User: The target is an orphan protein, or possibly one domain of it: MSEIQFLNVDLELESKHDISALVEDLKRNAVVLHYDKDDYRELARIESSAEVTSPNKAINHLCELIESCSKAALKQWLGCKKRTFDIGFTSGTSPKCYSQAIDVDTLLRISAIGAGIEITLYPIEK

The starting minibinder is: NSNKTPAEQIKEDIRNFALVVLKHLKNKLIMLNAADSTEQKDKPKADIKSLIEQLEEVYKIVSKNPKEYQLSEEQIKEMEDALEKGKKALEQ

All structures and effects on binding discussed here are computed predictions, not laboratory measurements.

Are valine in place of Met31 and serine in place of Asp47 expected to increase the binder's affinity? Met31 packs against target Leu7, Asn8 and Tyr122. Asp47 touches target Leu33, sits near the like-charged Asp10 and forms a salt bridge with Arg45.

Model: No; a decrease is expected, so the starting design remains the template, the best design so far. Val31 reaches only target Tyr122, and Ser47 trades the salt bridge for a hydrogen bond to Arg45. Either shorter side chain could be responsible.

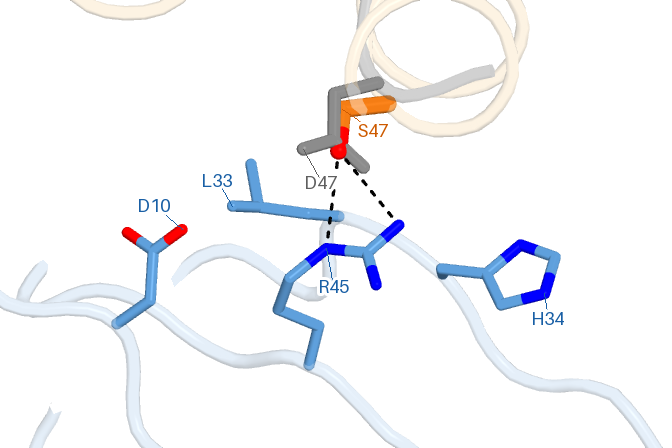
Serine in place of Asp47, with the old side chain gray, the new one orange and target Asp10, Leu33, His34 and Arg45 blue. In every panel, a dashed line is a polar contact in that particular model; the text counts only contacts that most of the models share.

User: What does phenylalanine in place of both Val20 and Met31 do to binding? Val20 rests on target Ser49, and Met31 on Leu7, Asn8 and Tyr122.

Model: It greatly weakens predicted binding. The variant has no reliable placement on the target, so its contacts are unknown, but a rigid ring may be too bulky at either site.

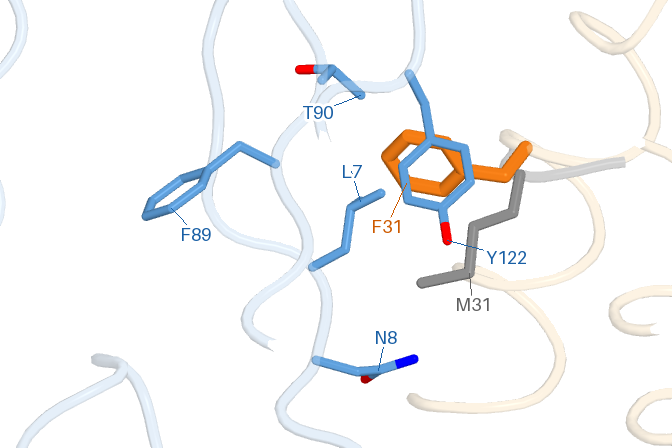
Phenylalanine in place of Met31, overlaid on the template's pose beside target Leu7, Asn8 and Tyr122.

User: How should tyrosine in place of both Phe17 and Asp47 rank against the template? Phe17 grazes target Val31, while Asp47 pairs with Arg45.

Model: Far below it in predicted binding, with no dependable bound structure. Losing the charge that complements target Arg45 is a plausible cause, though this pair cannot separate the mutations.

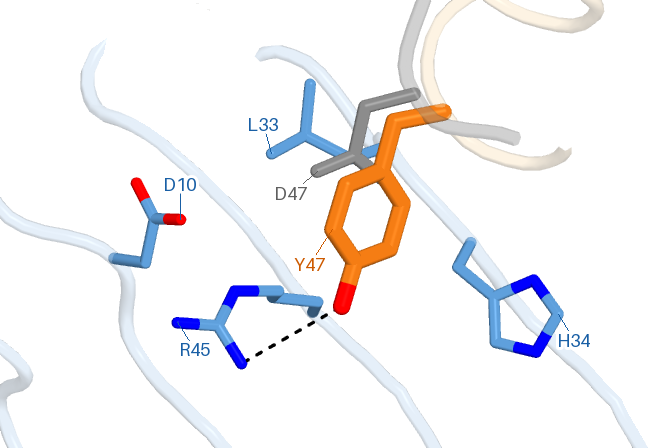
Tyrosine in place of Asp47, near target Asp10, Leu33, His34 and Arg45.

User: What consequence do leucine in place of Ala34 and methionine in place of Leu51 have? Ala34 lies against target Tyr122 and Pro123, and Leu51 against Leu33.

Model: Modelled binding becomes much weaker, and the binder's position is uncertain. Both sites stay hydrophobic, which suggests a problem of size or shape.

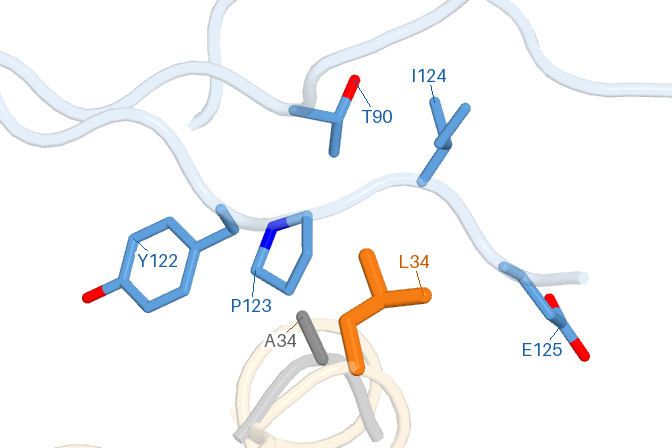
Leucine in place of Ala34, near target Tyr122, Pro123 and Ile124.

User: Are valine in place of Leu51 and tryptophan in place of Gln54 expected to increase affinity? Leu51 touches target Leu33, and Gln54 hydrogen-bonds to the backbone of Val32.

Model: No; a decrease is expected. The new contacts cannot be trusted, but valine may fall short of target Leu33, or tryptophan may fail to preserve the backbone bond.

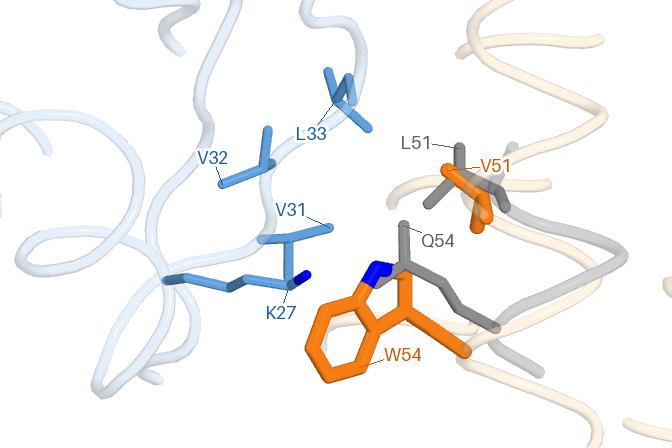
Tryptophan in place of Gln54 and valine in place of Leu51, near target Val31, Val32 and Leu33.

User: What do valine in place of Ala34 and glutamate in place of Lys43 do to binding? Ala34 meets target Tyr122 and Pro123, while Lys43 lies against Arg45, another positive residue.

Model: They sharply weaken predicted binding, and no clear arrangement emerges. Glutamate should in principle suit a neighboring arginine, so that pairing does not explain the result. Branched valine may crowd its site, or the lysine may be more useful than it looks.

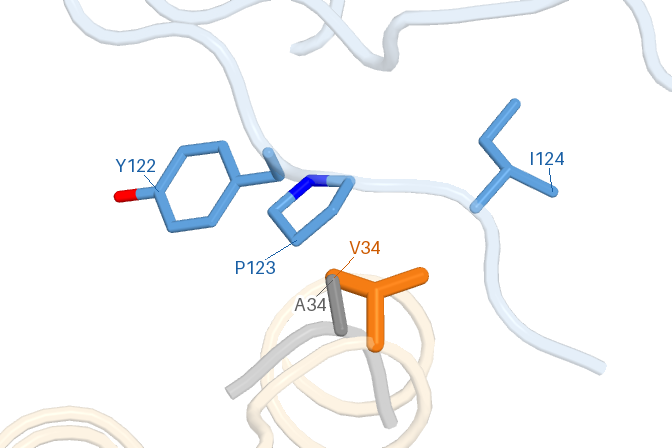
Valine in place of Ala34, beside target Tyr122, Pro123 and Ile124.

User: Where should phenylalanine in place of both Asn27 and Gln54 rank? Asn27 packs against target Leu7 and hydrogen-bonds to its backbone and to Asn8; Gln54 bonds to the Val32 backbone.

Model: Far below the template, by prediction, and without a credible bound position. Phenylalanine's side chain cannot make those hydrogen bonds, which probably contributes.

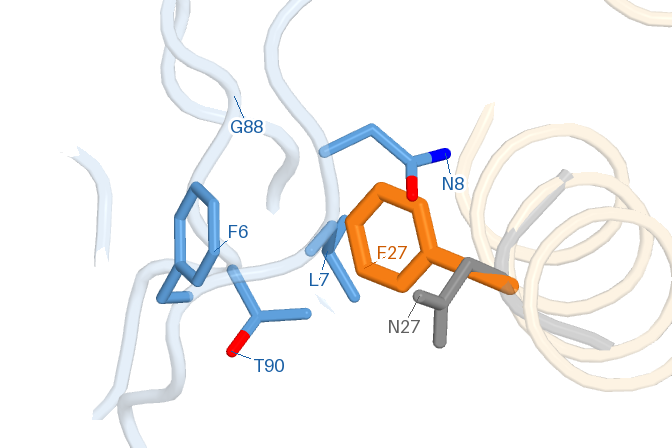
Phenylalanine in place of Asn27, overlaid on the template's pose near target Phe6, Leu7 and Asn8.

User: What follows from leucine in place of Val20 and asparagine in place of His24? Val20 touches target Ser49; His24 lies against Glu47, hydrogen-bonding to it and to the Ser48 backbone.

Model: Computed binding becomes far weaker, and the interface is unresolved. Asparagine may be too short to bridge histidine's partners, although leucine could share the blame.

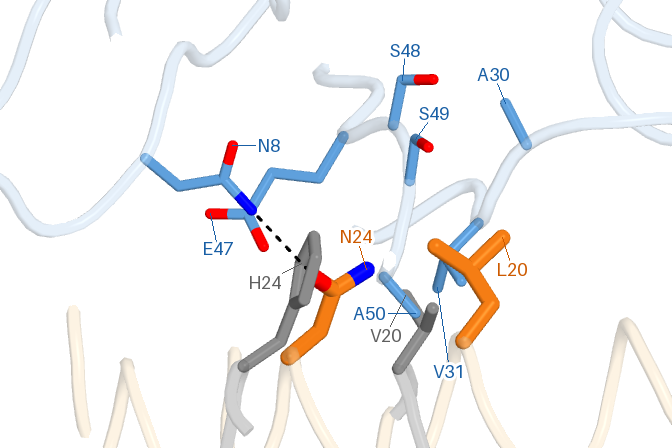
Leucine in place of Val20 and asparagine in place of His24, near target Glu47, Ser48 and Ser49.

User: Is tyrosine in place of Asp47 expected to increase affinity on its own? The aspartate contacts target Leu33 and Arg45.

Model: No; a large decrease is expected, with no reliable placement. This mutation is therefore damaging even without tyrosine at binder position 17. The site seems to favor a compact acid facing target Arg45, which also fits the earlier serine variant.

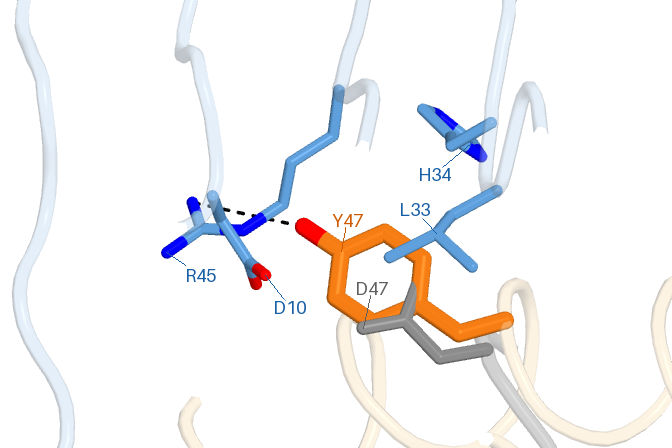
Tyrosine in place of Asp47 alone, with target Asp10, Leu33, His34 and Arg45.

User: What does glutamate in place of Asp36 do to binding? This loop residue sits near target Glu125, which is also negative.

Model: Nothing notable; predicted binding holds steady, and the template stays. Glu36 makes no persistent target contact, suggesting that the acid here contributes little.

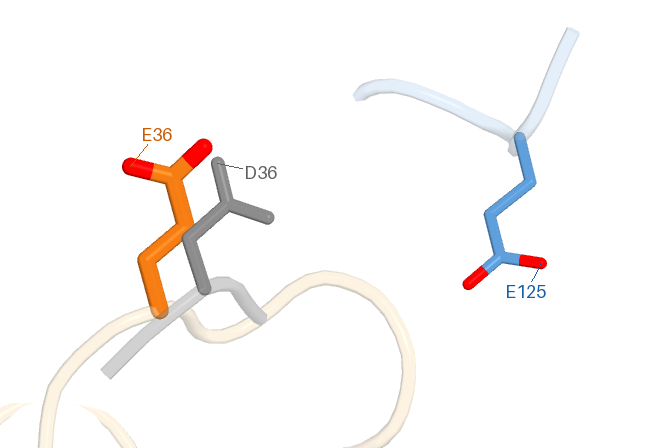
Glutamate in place of Asp36, with target Glu125.

User: How should tyrosine in place of both Val20 and Ala34 rank? Val20 contacts target Ser49, and Ala34 contacts Tyr122 and Pro123.

Model: Far below the template in modelled binding, with the complex poorly defined. Crowding is plausible: this variant and the earlier ones enlarging Ala34 all fare badly, though each carries a second mutation.

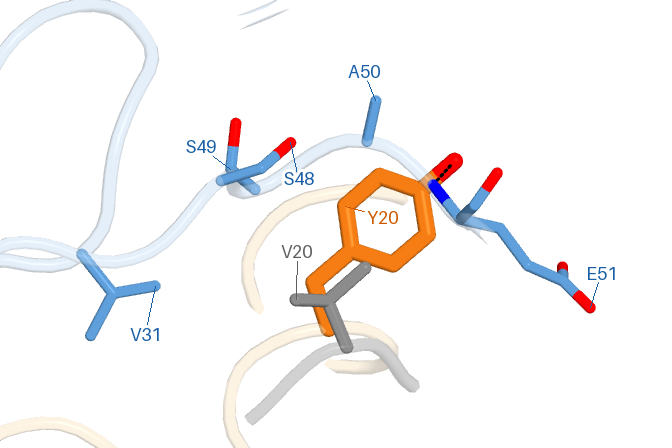
Tyrosine in place of Val20, near target Ser49, Ala50 and Glu51.

User: What consequence does glutamine in place of Val20, next to target Ser49, have for binding?

Model: Essentially none is predicted, so valine stays. Gln20 reaches target Ser49, Ala50 and Glu51, and binder Asn27 adds packing against target Asn8, without evident benefit. Position 20 apparently tolerates a longer, flexible polar side chain.

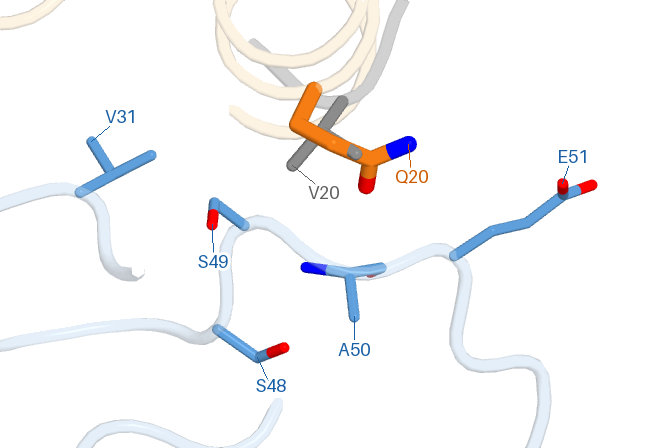
Glutamine in place of Val20, near target Ser49, Ala50 and Glu51.

User: Is tyrosine in place of Gln54 expected to increase affinity? The glutamine hydrogen-bonds to the backbone of target Val32.

Model: Yes, an increase is expected, and this variant becomes the template. Tyr54 keeps that bond and adds packing against target Val31, while binder Val20 gains contact with target Glu51. Tyrosine probably suits the site by offering both a hydroxyl for the backbone and a ring for the hydrophobic neighbor.

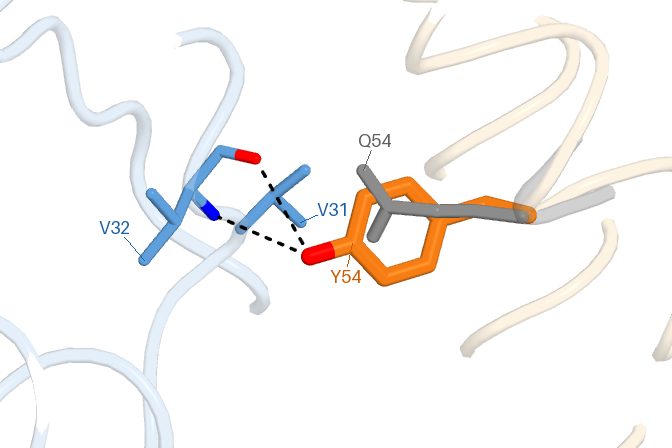
Tyrosine in place of Gln54, beside target Val31 and Val32.

User: What do glutamine in place of Met31 and isoleucine in place of Ala46 do to binding? Met31 contacts target Leu7, Asn8 and Tyr122; Ala46 only brushes Leu33, His34 and Arg45.

Model: They greatly strengthen predicted binding, and both join the template. Gln31 lies against target Leu7 and Tyr122, Ile46 reaches target His34, and binder Phe17 settles onto target Val31 and Ser49. Isoleucine may fill a gap and glutamine may suit a partly polar patch, but neither can be credited alone.

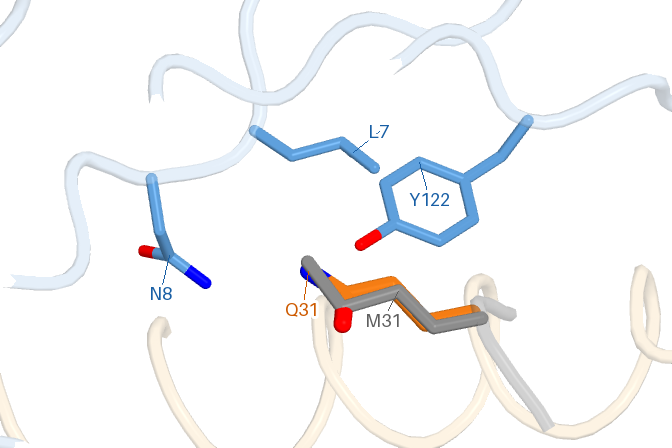
Glutamine in place of Met31, beside target Leu7, Asn8 and Tyr122.

User: How should methionine in place of Ile30 with phenylalanine in place of Tyr54 rank? Ile30 touches target Leu7; Tyr54 touches Val31 and bonds to the Val32 backbone.

Model: Far below the template in predicted binding. Met30 still meets target Leu7 and Phe54 still meets Val31, but the backbone bond disappears, and binder Phe17 loses target Val31. The missing hydroxyl is a likely cause, though methionine may contribute.

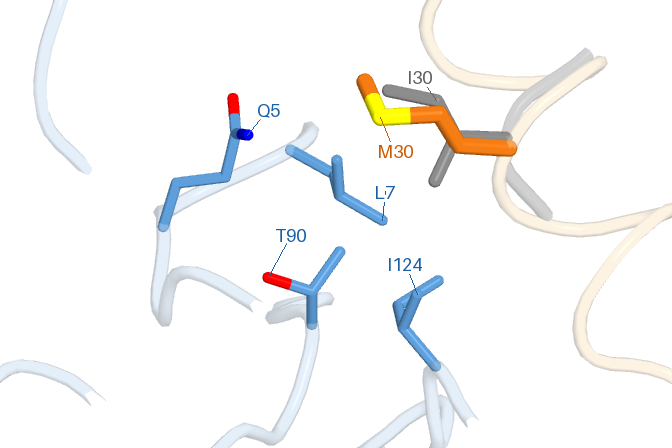
Methionine in place of Ile30, near target Gln5, Leu7, Thr90 and Ile124.

User: What consequence do glutamate in place of Asp47 and phenylalanine in place of Tyr54 have? Asp47 contacts target Leu33 and Arg45, and Tyr54 contacts Val31 and Val32.

Model: Computed binding becomes much weaker, with no trustworthy geometry. The hydroxyl is again absent, and glutamate, despite keeping the charge, may be too long for its site.

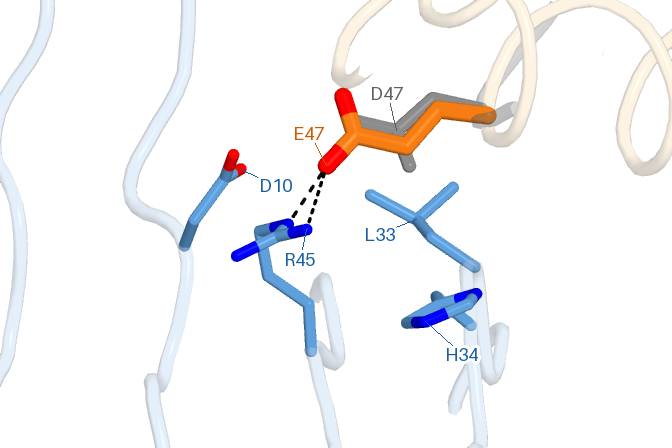
Glutamate in place of Asp47, near target Asp10, Leu33, His34 and Arg45.

User: Are leucine in place of Val21 and glutamine in place of Lys23 expected to increase affinity? Val21 scarcely reaches target Val31, and Lys23 hydrogen-bonds to the Val52 backbone.

Model: Yes, an increase is expected, and both enter the template. Leu21 packs against target Val31, and Gln23 rests on Val52 without the hydrogen bond. Binder Val20 exchanges target Glu51 for Ala50 and Val52, and binder His24 also reaches Val52. Broader packing around these two target valines plausibly outweighs the lost bond.

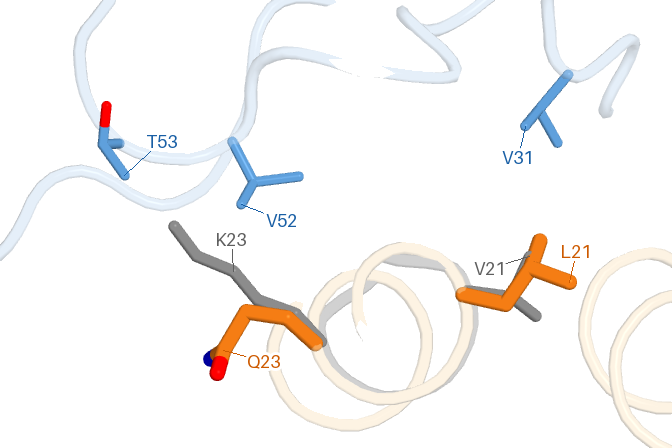
Glutamine in place of Lys23 and leucine in place of Val21, with target Val31, Val52 and Thr53.

User: What do leucine in place of Asp36 and glutamine in place of Tyr54 do to binding? Asp36 lies near target Glu125, while Tyr54 engages Val31 and Val32.

Model: They greatly weaken predicted binding and leave the binder's placement in doubt. Giving up tyrosine probably hurts, given its earlier advantage over glutamine, but leucine in the loop may also carry a cost.

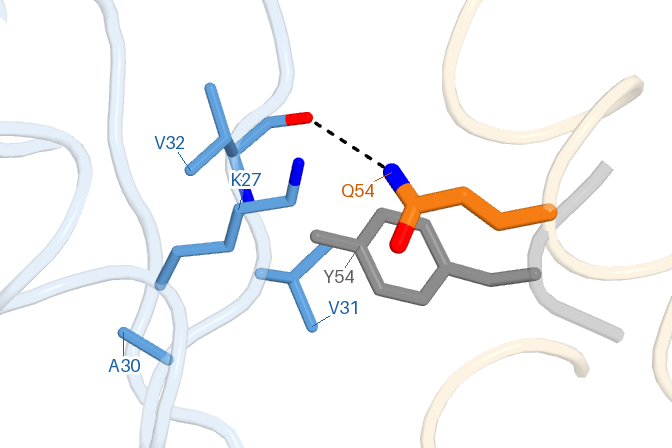
Glutamine in place of Tyr54, near target Lys27, Ala30, Val31 and Val32.

User: Which design is best overall?

Model: The one carrying Leu21, Gln23, Gln31, Ile46 and Tyr54. It has a confidently modelled interface and is predicted to bind far better than the start: NSNKTPAEQIKEDIRNFALVLLQHLKNKLIQLNAADSTEQKDKPKIDIKSLIEYLEEVYKIVSKNPKEYQLSEEQIKEMEDALEKGKKALEQ

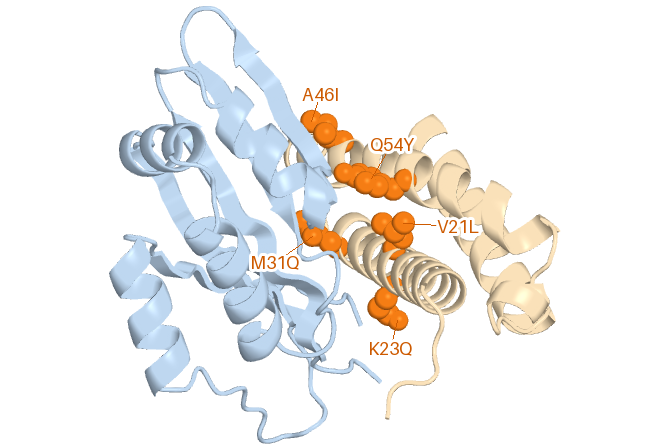
The final complex, with the target pale blue, the binder pale orange and side chains that differ from the start as orange spheres.

User: What does this target want from a binder?

Model: The predictions favor two helices that combine hydrophobic packing with well-placed polar groups. Binder Phe17, Leu21 and Tyr54 cover target Val31, with the tyrosine also bonding to the Val32 backbone. Aliphatic Ile30, Leu51 and Ile46 meet target Leu7, Leu33 and His34 respectively, while Val20 and Gln23 rest on the target loop around Val52.

Among the binder's hydrogen-bonding residues, His24 engages target Glu47 and Ser48, Asn27 and Ser50 engage the backbones of target Leu7 and Leu33, and Gln31, in the final model, engages target Asn8 and Tyr122. Opposite charges pair binder Lys28 with target Asp10 and Glu47, Lys43 with target Glu12, and Asp47 with target Arg45.

The clearest thing to avoid is tyrosine at binder position 47. With less certainty, since the mutations come in pairs, the predictions also disfavor enlarging Ala34, putting aromatic rings at position 20, replacing His24 or Asn27, and removing the hydroxyl of Tyr54.